The target is a nucleotidyltransferase domain-containing protein from Succinivibrio dextrinosolvens, and the sequence used may represent just one of its domains. The binding site combines short stretches of helix and strand with the neighboring loops, and the binder is a 77-residue minibinder.

Target sequence: MEINSVIKLSGLTKAEFAKEYGIPESTIYSWCRSADSKNSRSCPKYVVSLLEKLVRYNLKYNDFSIRNNKRPSELLKIKYKEIISLFKKYKNKGLSMFRLFGSVAREDDTLDSDIDFLVHVDYESKNYRPGITIKLKNDLIKLLNIDVDVVTDEALSPNFKEVIENEVKLLYA

Starting binder sequence: GPKPESDLIVVEVEVRDRRTGRIYYGVVRLDPDRRLQTYTVKLEDDDGNTVEETLTIDLRKVRHNGYYYRKSIPEIQ

Here is the predicted structure of the unmutated complex.
């Protein structure tokens, strides 16, 4: 595939493509000029390939985001069974008390809100391994296609615990 | 002075060896009243391999990011 075809696939102008992918405009225009132009430069084949993959990823992500124009609180309701299934997997690894807090728990979230999860960790569990909460975070991001945080009771300051205590919503024990 | 264990917070850390791409995880108990703290932490990768690293932890960088902490292993980048 040629670079001009990749830019066309993106649906962007050359200037927009440069901005989106962090490439100098002069570089984009030099790649797109006639081969007999003084300022013409060939785009390396591996660069074309990488940009095509990025463009196709962004098209898929944007299409998904448009089709799922729902607040995170609404998305959690739709994907409730998948979320509970994921929590069950992690319960066997020393996690428990899977809760929400923040704007999603209060149901005053917006389309661009993150999701804040709160969990308990039994560091004495035989199945606990360091990094388990980070892995849960990554699995939740993959499942929900929304940015999330996973916070533990054991990392919270007492003041913050008091602030969120009345808004916490239990999803799975 | 050292605080009783009930006054400490527990933080999970993530350390990446940039030469190999191998990721290590650990647990550290921190004094919530000291900004900079240094501990020797036992780290473990997904295969169960362990290393010990001396980490200086900035408490201000721990709070929001799900309490995990990323640091390059020495002789990085």
């Amino acid at each position: 595939m040629e670079i001009n075809s990749v830019i066309k696939l993106s649906g962007l102008t050359k200037a927009e493509f440069a901005k989106e992918y962090g490439i100098p405009e002069s570089t984009i225009y030099s790649w797109c000029r006639s081969a007999d132009s003084k300022n013409s430069r060939s785009c390396p084949k591996y660069v074309v390939s990488l940009l095509e993959k990025l463009v196709r990823y962004n098209l898929k992500y944007n299409d998904f985001s448009i089709r799922n124009n729902k607040r995170p609180s609404e998305l959690l309701k739709i994907k409730y069974k998948e979320i509970i299934s994921l929590f069950k997997k992690y319960k066997n690894k020393g996690l428990s008390m899977f809760r929400l807090f923040g704007s999603v728990a209060r149901e005053d979230d917006t389309l661009d809100s993150d999701i804040d999860f709160l969990v308990h960790v039994d560091y004495e569990s035989k199945n606990y391994r360091p990094g388990i909460t980070i892995k849960l975070k990554n699995d939740l991001i993959k499942l929900l296609n929304i940015d999330v945080d996973v916070v533990t009771d054991e990392a919270l300051s007492p003041n913050f615990k008091e602030v969120i205590e009345n808004e916490v919503k239990l999803l799975y024990a | 002075g050292p605080k009783p264990e009930s006054d400490l917070i527990v933080v999970e850390v993530e350390v990446r060896d940039r030469r190999t791409g191998r990721i290590y995880y650990g647990v550290v108990r921190l004094d919530p009243d000291r900004r900079l703290q240094t501990y020797t932490v036992k780290l473990e990768d997904d295969d169960g391999n362990t290393v010990e690293e001396t980490l200086t932890i900035d408490l201000r960088k721990v709070r929001h990011n799900g309490y995990y902490y990323r640091k390059s292993i020495p002789e990085i980048q």

All structures and binding outcomes described here come from computation, not from experimental measurement. In the starting model, the binder's first strand (Ile9, Val10, Glu12) lies against target Tyr123, Tyr128, Thr133, Glu154 and Ala155. Its second strand contributes Tyr25 and Val27, while its Glu44 and Asp46 form salt bridges with target Arg129 and Lys135, respectively. Each mutant carries one substitution and is compared with the template, meaning the best design so far.

The Y25D substitution weakens predicted binding. Tyr25, on the binder's second strand, rests against target Pro130, Gly131, Ile134 and Lys135, whereas the Asp25 mutant cannot be placed on the target with confidence. A short, charged side chain is probably a poor replacement for an aromatic ring on this largely nonpolar surface. The starting design remains the template.

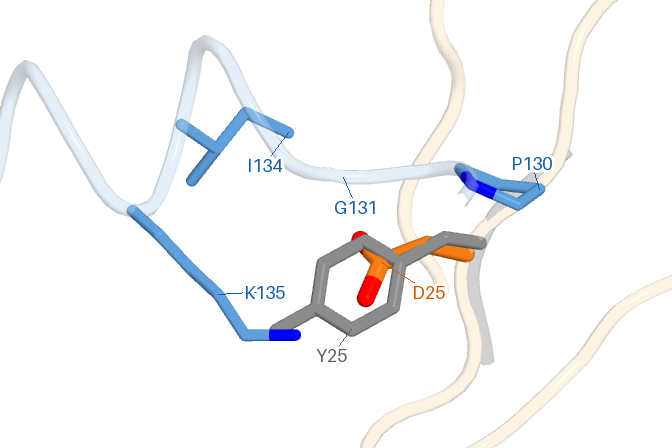
Y25D beside target Pro130, Gly131, Ile134 and Lys135, with the old side chain in gray, the new one in orange and target residues in blue. Only one of the repeated predictions is pictured each time, with dashes for its possible hydrogen bonds; the text goes by what most predictions agree on, which may be fewer bonds.

H64P leaves predicted affinity essentially unchanged. Position 64 lies in a binder loop, and neither histidine nor proline makes a persistent contact with the target. The backbone restriction that proline imposes appears tolerable here, but the substitution is not retained.

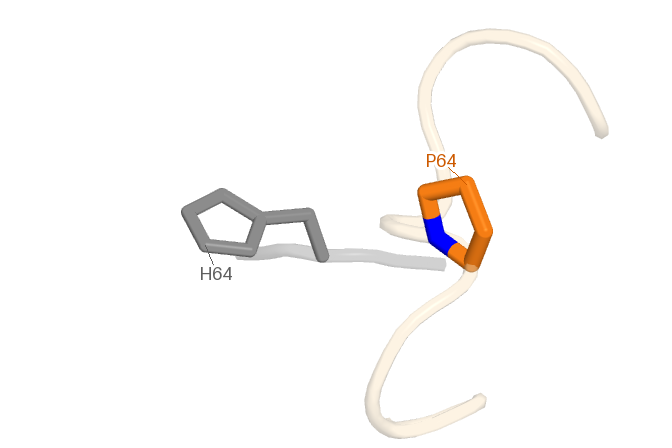
H64P, with the old binder superimposed on the new pose and no target residue near enough to show.

With R63F, the modelled interface improves. Neither Arg63 nor Phe63 engages the target consistently, and the new contacts arise farther along the same loop. Binder Gly66 now forms hydrogen bonds with target Ser157, including one between the backbones, and binder Tyr67 forms a hydrogen bond with target Asp149. The effect therefore seems indirect, perhaps because phenylalanine favors a loop conformation that presents these residues to the target. This mutant becomes the template.

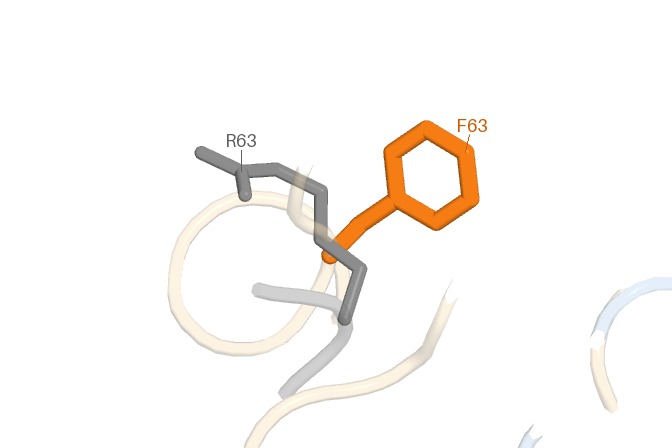
R63F, with no target residue within the range of the drawing.

Y67N is predicted to be harmless, though no more than that. In the template, the loop residue Tyr67 lies against target Phe101, Val151, Leu156 and Phe160, in addition to its bond with Asp149. Asn67 only grazes target Ala155 and Leu156. The backbone pairing of binder Gly66 with target Ser157 also disappears, as do the backbone pairing and packing of binder Tyr68 with target Ala155. The contacts do not explain why such losses cost so little. The template keeps Tyr67.

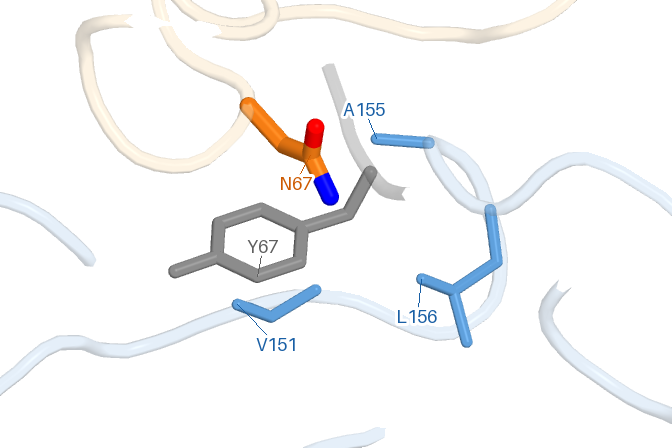
Y67N near target Val151, Ala155 and Leu156, with the old binder overlaid on the new pose.

Predicted binding is about the same after E14D. Both Glu14 and Asp14, on the binder's first strand, touch target Ile134. Shortening the side chain by one methylene preserves this contact and the negative charge, which may be why little changes. The substitution is set aside.

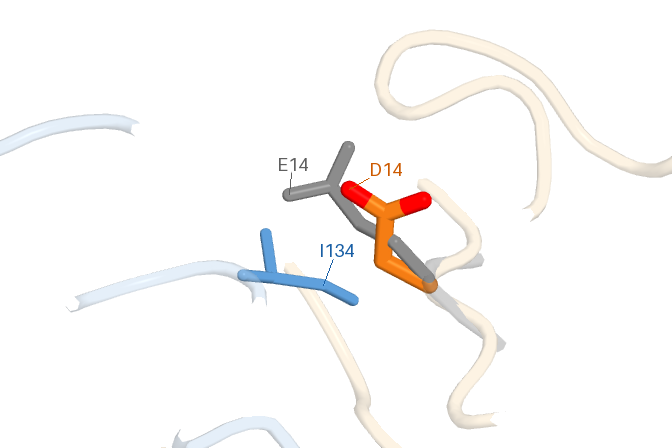
E14D next to target Ile134.

Y67R has no appreciable effect on the modelled interface. Arg67 keeps a contact with target Phe160 but gives up the tyrosine's other packing and its bond to target Asp149. Its backbone hydrogen-bonds to target Ser157, while the backbone pairings of binder Gly66 with Ser157 and binder Tyr68 with target Ala155 are lost. The loop seems able to trade one set of contacts for another, and the template is unchanged.

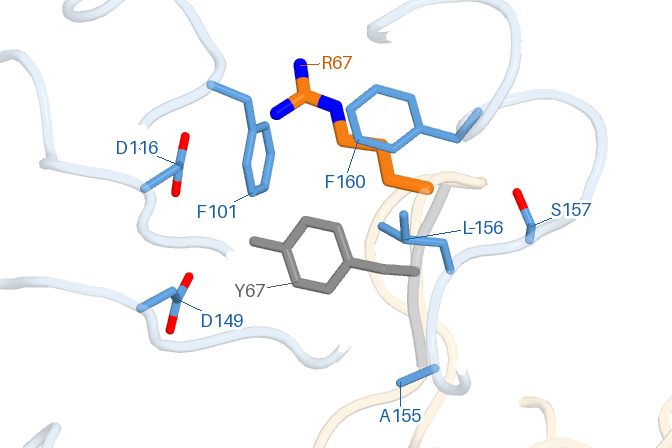
Y67R among target Phe101, Asp116, Asp149, Ala155, Leu156, Ser157 and Phe160.

Predicted affinity falls with E14H, and the mutant is discarded. His14 still touches target Ile134, as Glu14 does, but binder Arg70 loses its packing on that isoleucine and binder Tyr68 loses its packing on target Ala155. Since aspartate is tolerated at position 14, the cost may come from the bulkier ring or from removing a negative charge near target Lys135 and Lys137.

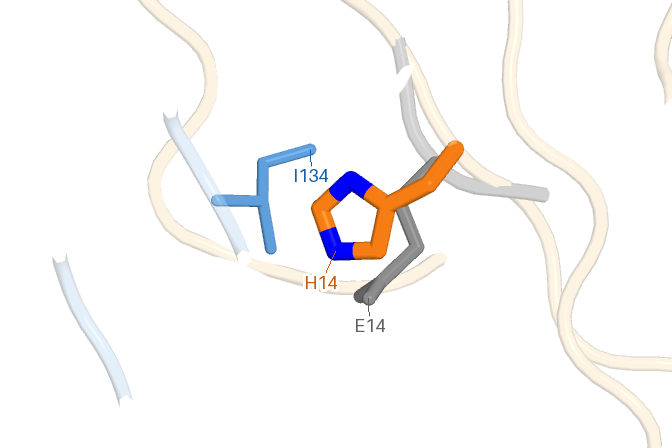
E14H alongside target Ile134.

R70W strengthens predicted binding by a large margin. Arg70, in the binder loop, packs against target Ile134 but also brings its positive charge close to target Lys137. Trp70 has no lasting contact with the target. Elsewhere, binder Tyr69 gains packing on target Asp149, and binder Tyr68 loses its packing on target Ala155. Relief of charge repulsion is a plausible source of the gain, although a single replacement cannot separate this from an effect of tryptophan on loop shape. The mutant, carrying R63F and R70W, is the new template.

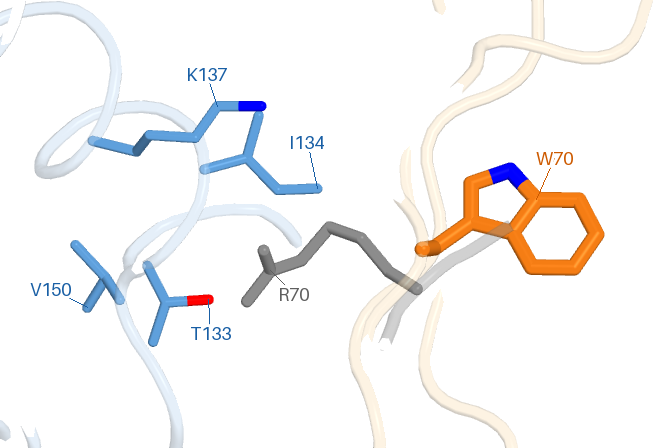
R70W with target Thr133, Ile134, Lys137 and Val150.

The modelled interface deteriorates with K71E. The loop residue Lys71 forms a salt bridge with target Asp149, whereas Glu71 makes no sustained contact. Reversing the charge removes that attraction and would be expected to disfavor close approach to the aspartate. Lys71 stays in the template.

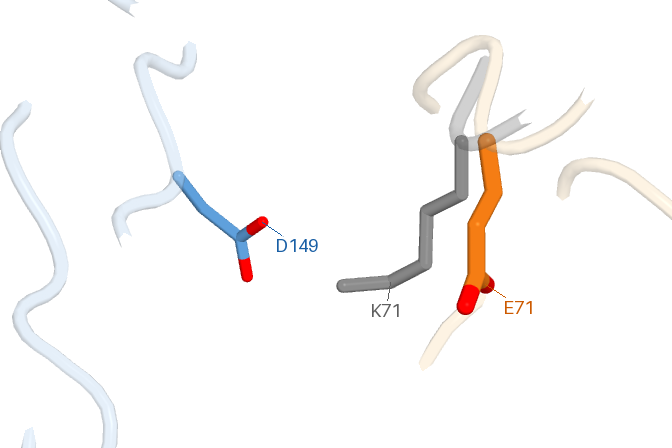
K71E near target Asp149.

Y68N is predicted to be harmful. Tyr68 pairs through its backbone with target Ala155, but Asn68 has no stable contact, and the binder's pose shifts. Binder Gly66 loses its hydrogen bonds to target Ser157, and binder Tyr67 leaves target Phe101. New packing of binder Val27 on target Pro130 evidently does not compensate. Asparagine has the same backbone groups as tyrosine, so the aromatic side chain probably helps hold the loop in position. The substitution is not kept.

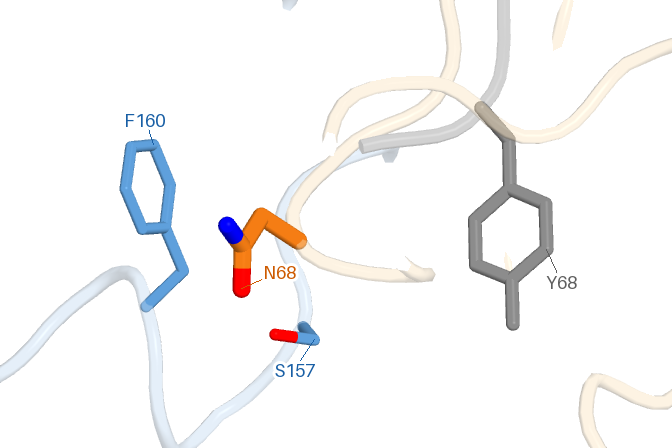
Y68N with target Ser157 and Phe160, the old binder being superimposed on the new pose.

For Y67L, predicted affinity holds roughly level. Leu67 preserves the packing on target Phe101, Val151 and Phe160, but not the contact with Leu156 or the hydrogen bond to Asp149. Binder Val11 gains packing on target Ala155, and binder Tyr68 on both Ala155 and Ser157, while binder Tyr69 loses its packing on target Asp149. Leucine suits this hydrophobic patch chemically, yet asparagine and arginine were also neutral in the earlier template, so hydrophobicity does not appear to be required. Tyr67 is retained.

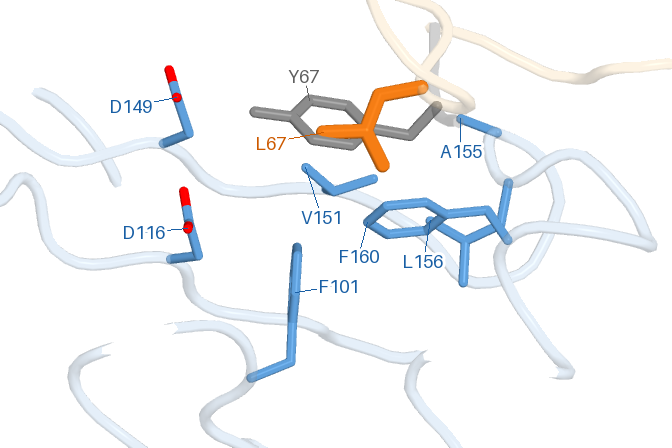
Y67L among target Phe101, Asp116, Asp149, Val151, Ala155, Leu156 and Phe160.

With E12V, predicted binding is much weaker. Glu12, on the binder's first strand, hydrogen-bonds to target Tyr128 and Thr133 and to the backbone of Gly131, Ile132 and Thr133, and it packs against Tyr128, Gly131 and Thr133. This is where a target loop enters a helix, a setting in which exposed backbone amides commonly welcome a carboxylate. The valine side chain cannot form hydrogen bonds and touches only target Ile134. Other packing is lost too: binder Glu14 on target Ile134, binder Tyr25 on target Lys135 and binder Tyr69 on target Asp149. Glu12 thus appears to anchor the surrounding interface, and it stays in the template.

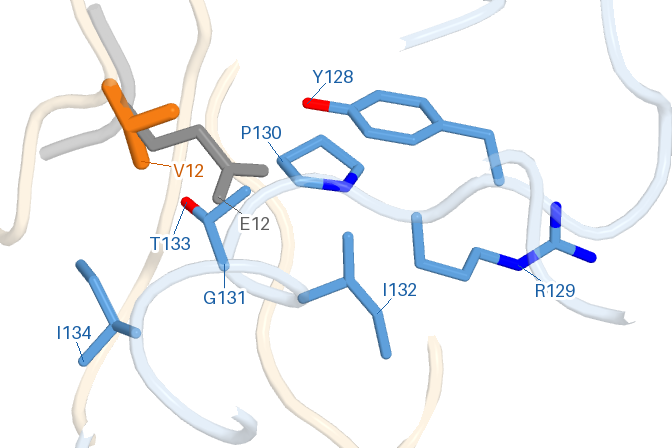
E12V against the target segment from Tyr128 to Ile134.

K71F lowers predicted affinity. Phe71 makes no regular contact with the target, so the salt bridge from Lys71 to target Asp149 is gone, and binder Tyr67 also loses its hydrogen bond to that aspartate. Binder Trp70 gains packing on target Ile134 and Lys137, apparently without offsetting these losses. Because both a neutral and an acidic replacement fare worse, the missing salt bridge is the likeliest shared cause. The mutant is dropped.

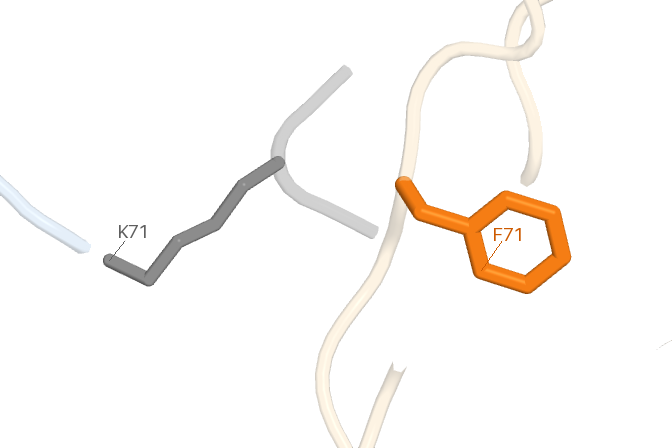
K71F, with the old binder overlaid on the new pose and no target residue close enough to appear.

Under E12D, the modelled interface deteriorates. Asp12 keeps a hydrogen bond to target Thr133 and packs on Thr133 and Ile134, but it lacks the glutamate's bonds to target Tyr128 and to the backbone of Gly131, Ile132 and Thr133. The penalty is smaller than with valine, consistent with a partly preserved polar interaction. Charge alone seems insufficient, and the extra methylene of glutamate probably supplies the necessary reach. The template again keeps Glu12.

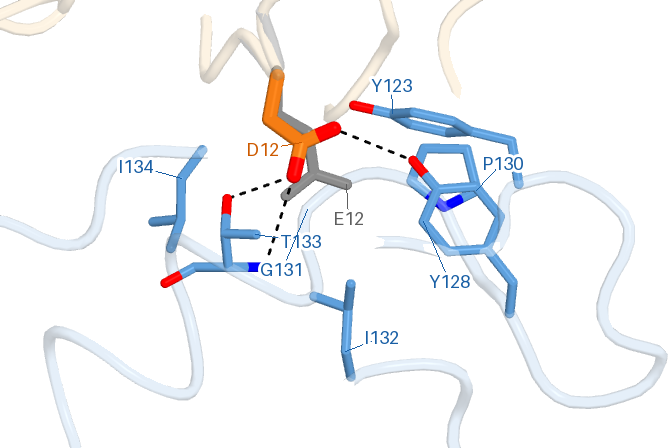
E12D with target Tyr123, Tyr128 and the stretch from Pro130 to Ile134.

V10P is predicted to be helpful. Val10, on the binder's first strand, packs against target Tyr123 and Glu154 and makes backbone hydrogen bonds with Thr152 and Glu154. Pro10, which has no backbone amide hydrogen, keeps the packing without those bonds. Meanwhile, binder Glu14 gains a salt bridge with target Lys137, binder Tyr68 packs on target Ala155, and binder Tyr69 packs on target Val151. The local contacts alone do not account for the gain, but the rigid ring may seat the strand in a way that favors these other interactions. The substitution is carried forward.

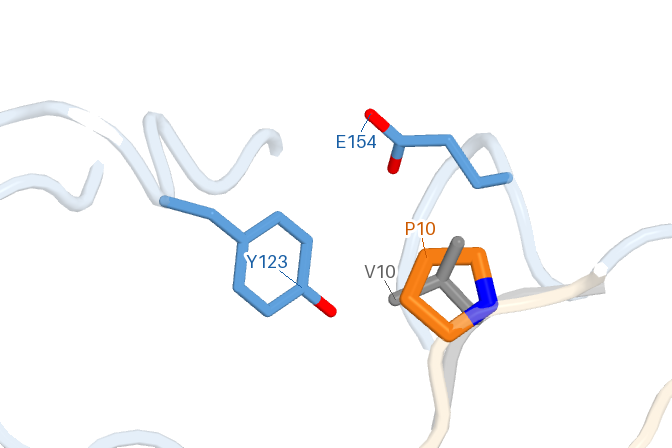
V10P beside target Tyr123 and Glu154.

The best design overall combines V10P, R63F and R70W. Its predicted binding is far stronger than that of the starting design, and its interface is modelled with confidence.

Final binder sequence: GPKPESDLIPVEVEVRDRRTGRIYYGVVRLDPDRRLQTYTVKLEDDDGNTVEETLTIDLRKVFHNGYYYWKSIPEIQ

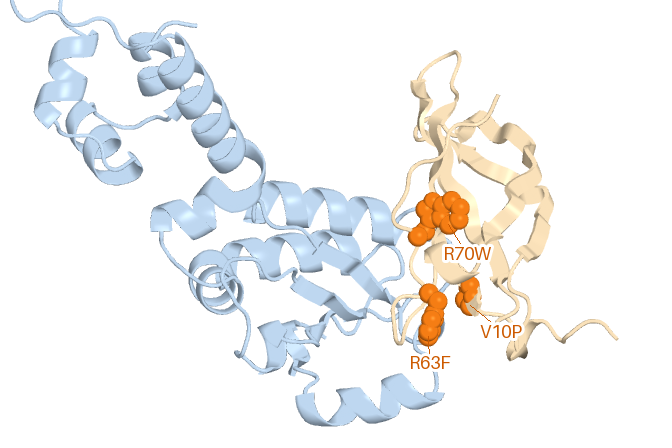
The whole final complex, with the target in pale blue, the binder in pale orange and the side chains that differ from the start as orange spheres.

For this target, the predictions favor a glutamate at binder position 12, long enough to hydrogen-bond with target Tyr128 and the backbone from Gly131 to Thr133. They also favor tyrosine at 25 over the target's Pro130 and Ile134 surface, and lysine at 71 opposite target Asp149. Proline is preferred to valine at 10, and either acidic residue serves at 14, near target Lys137. Binder Glu44 and Asp46 keep their salt bridges to target Arg129 and Lys135, although their contribution is untested.

In the binder loop, the models prefer tyrosine at 68, whose backbone pairs with target Ala155, along with phenylalanine at 63 and tryptophan at 70, both of which seem to act without steady contact of their own. Position 67 accepts varied side chains despite its extensive packing, and position 64 tolerates proline. The predictions argue against a shorter or nonpolar side chain at 12, histidine at 14, aspartate at 25, asparagine at 68, loss of the positive charge at 71, and an arginine at 70 that approaches target Lys137.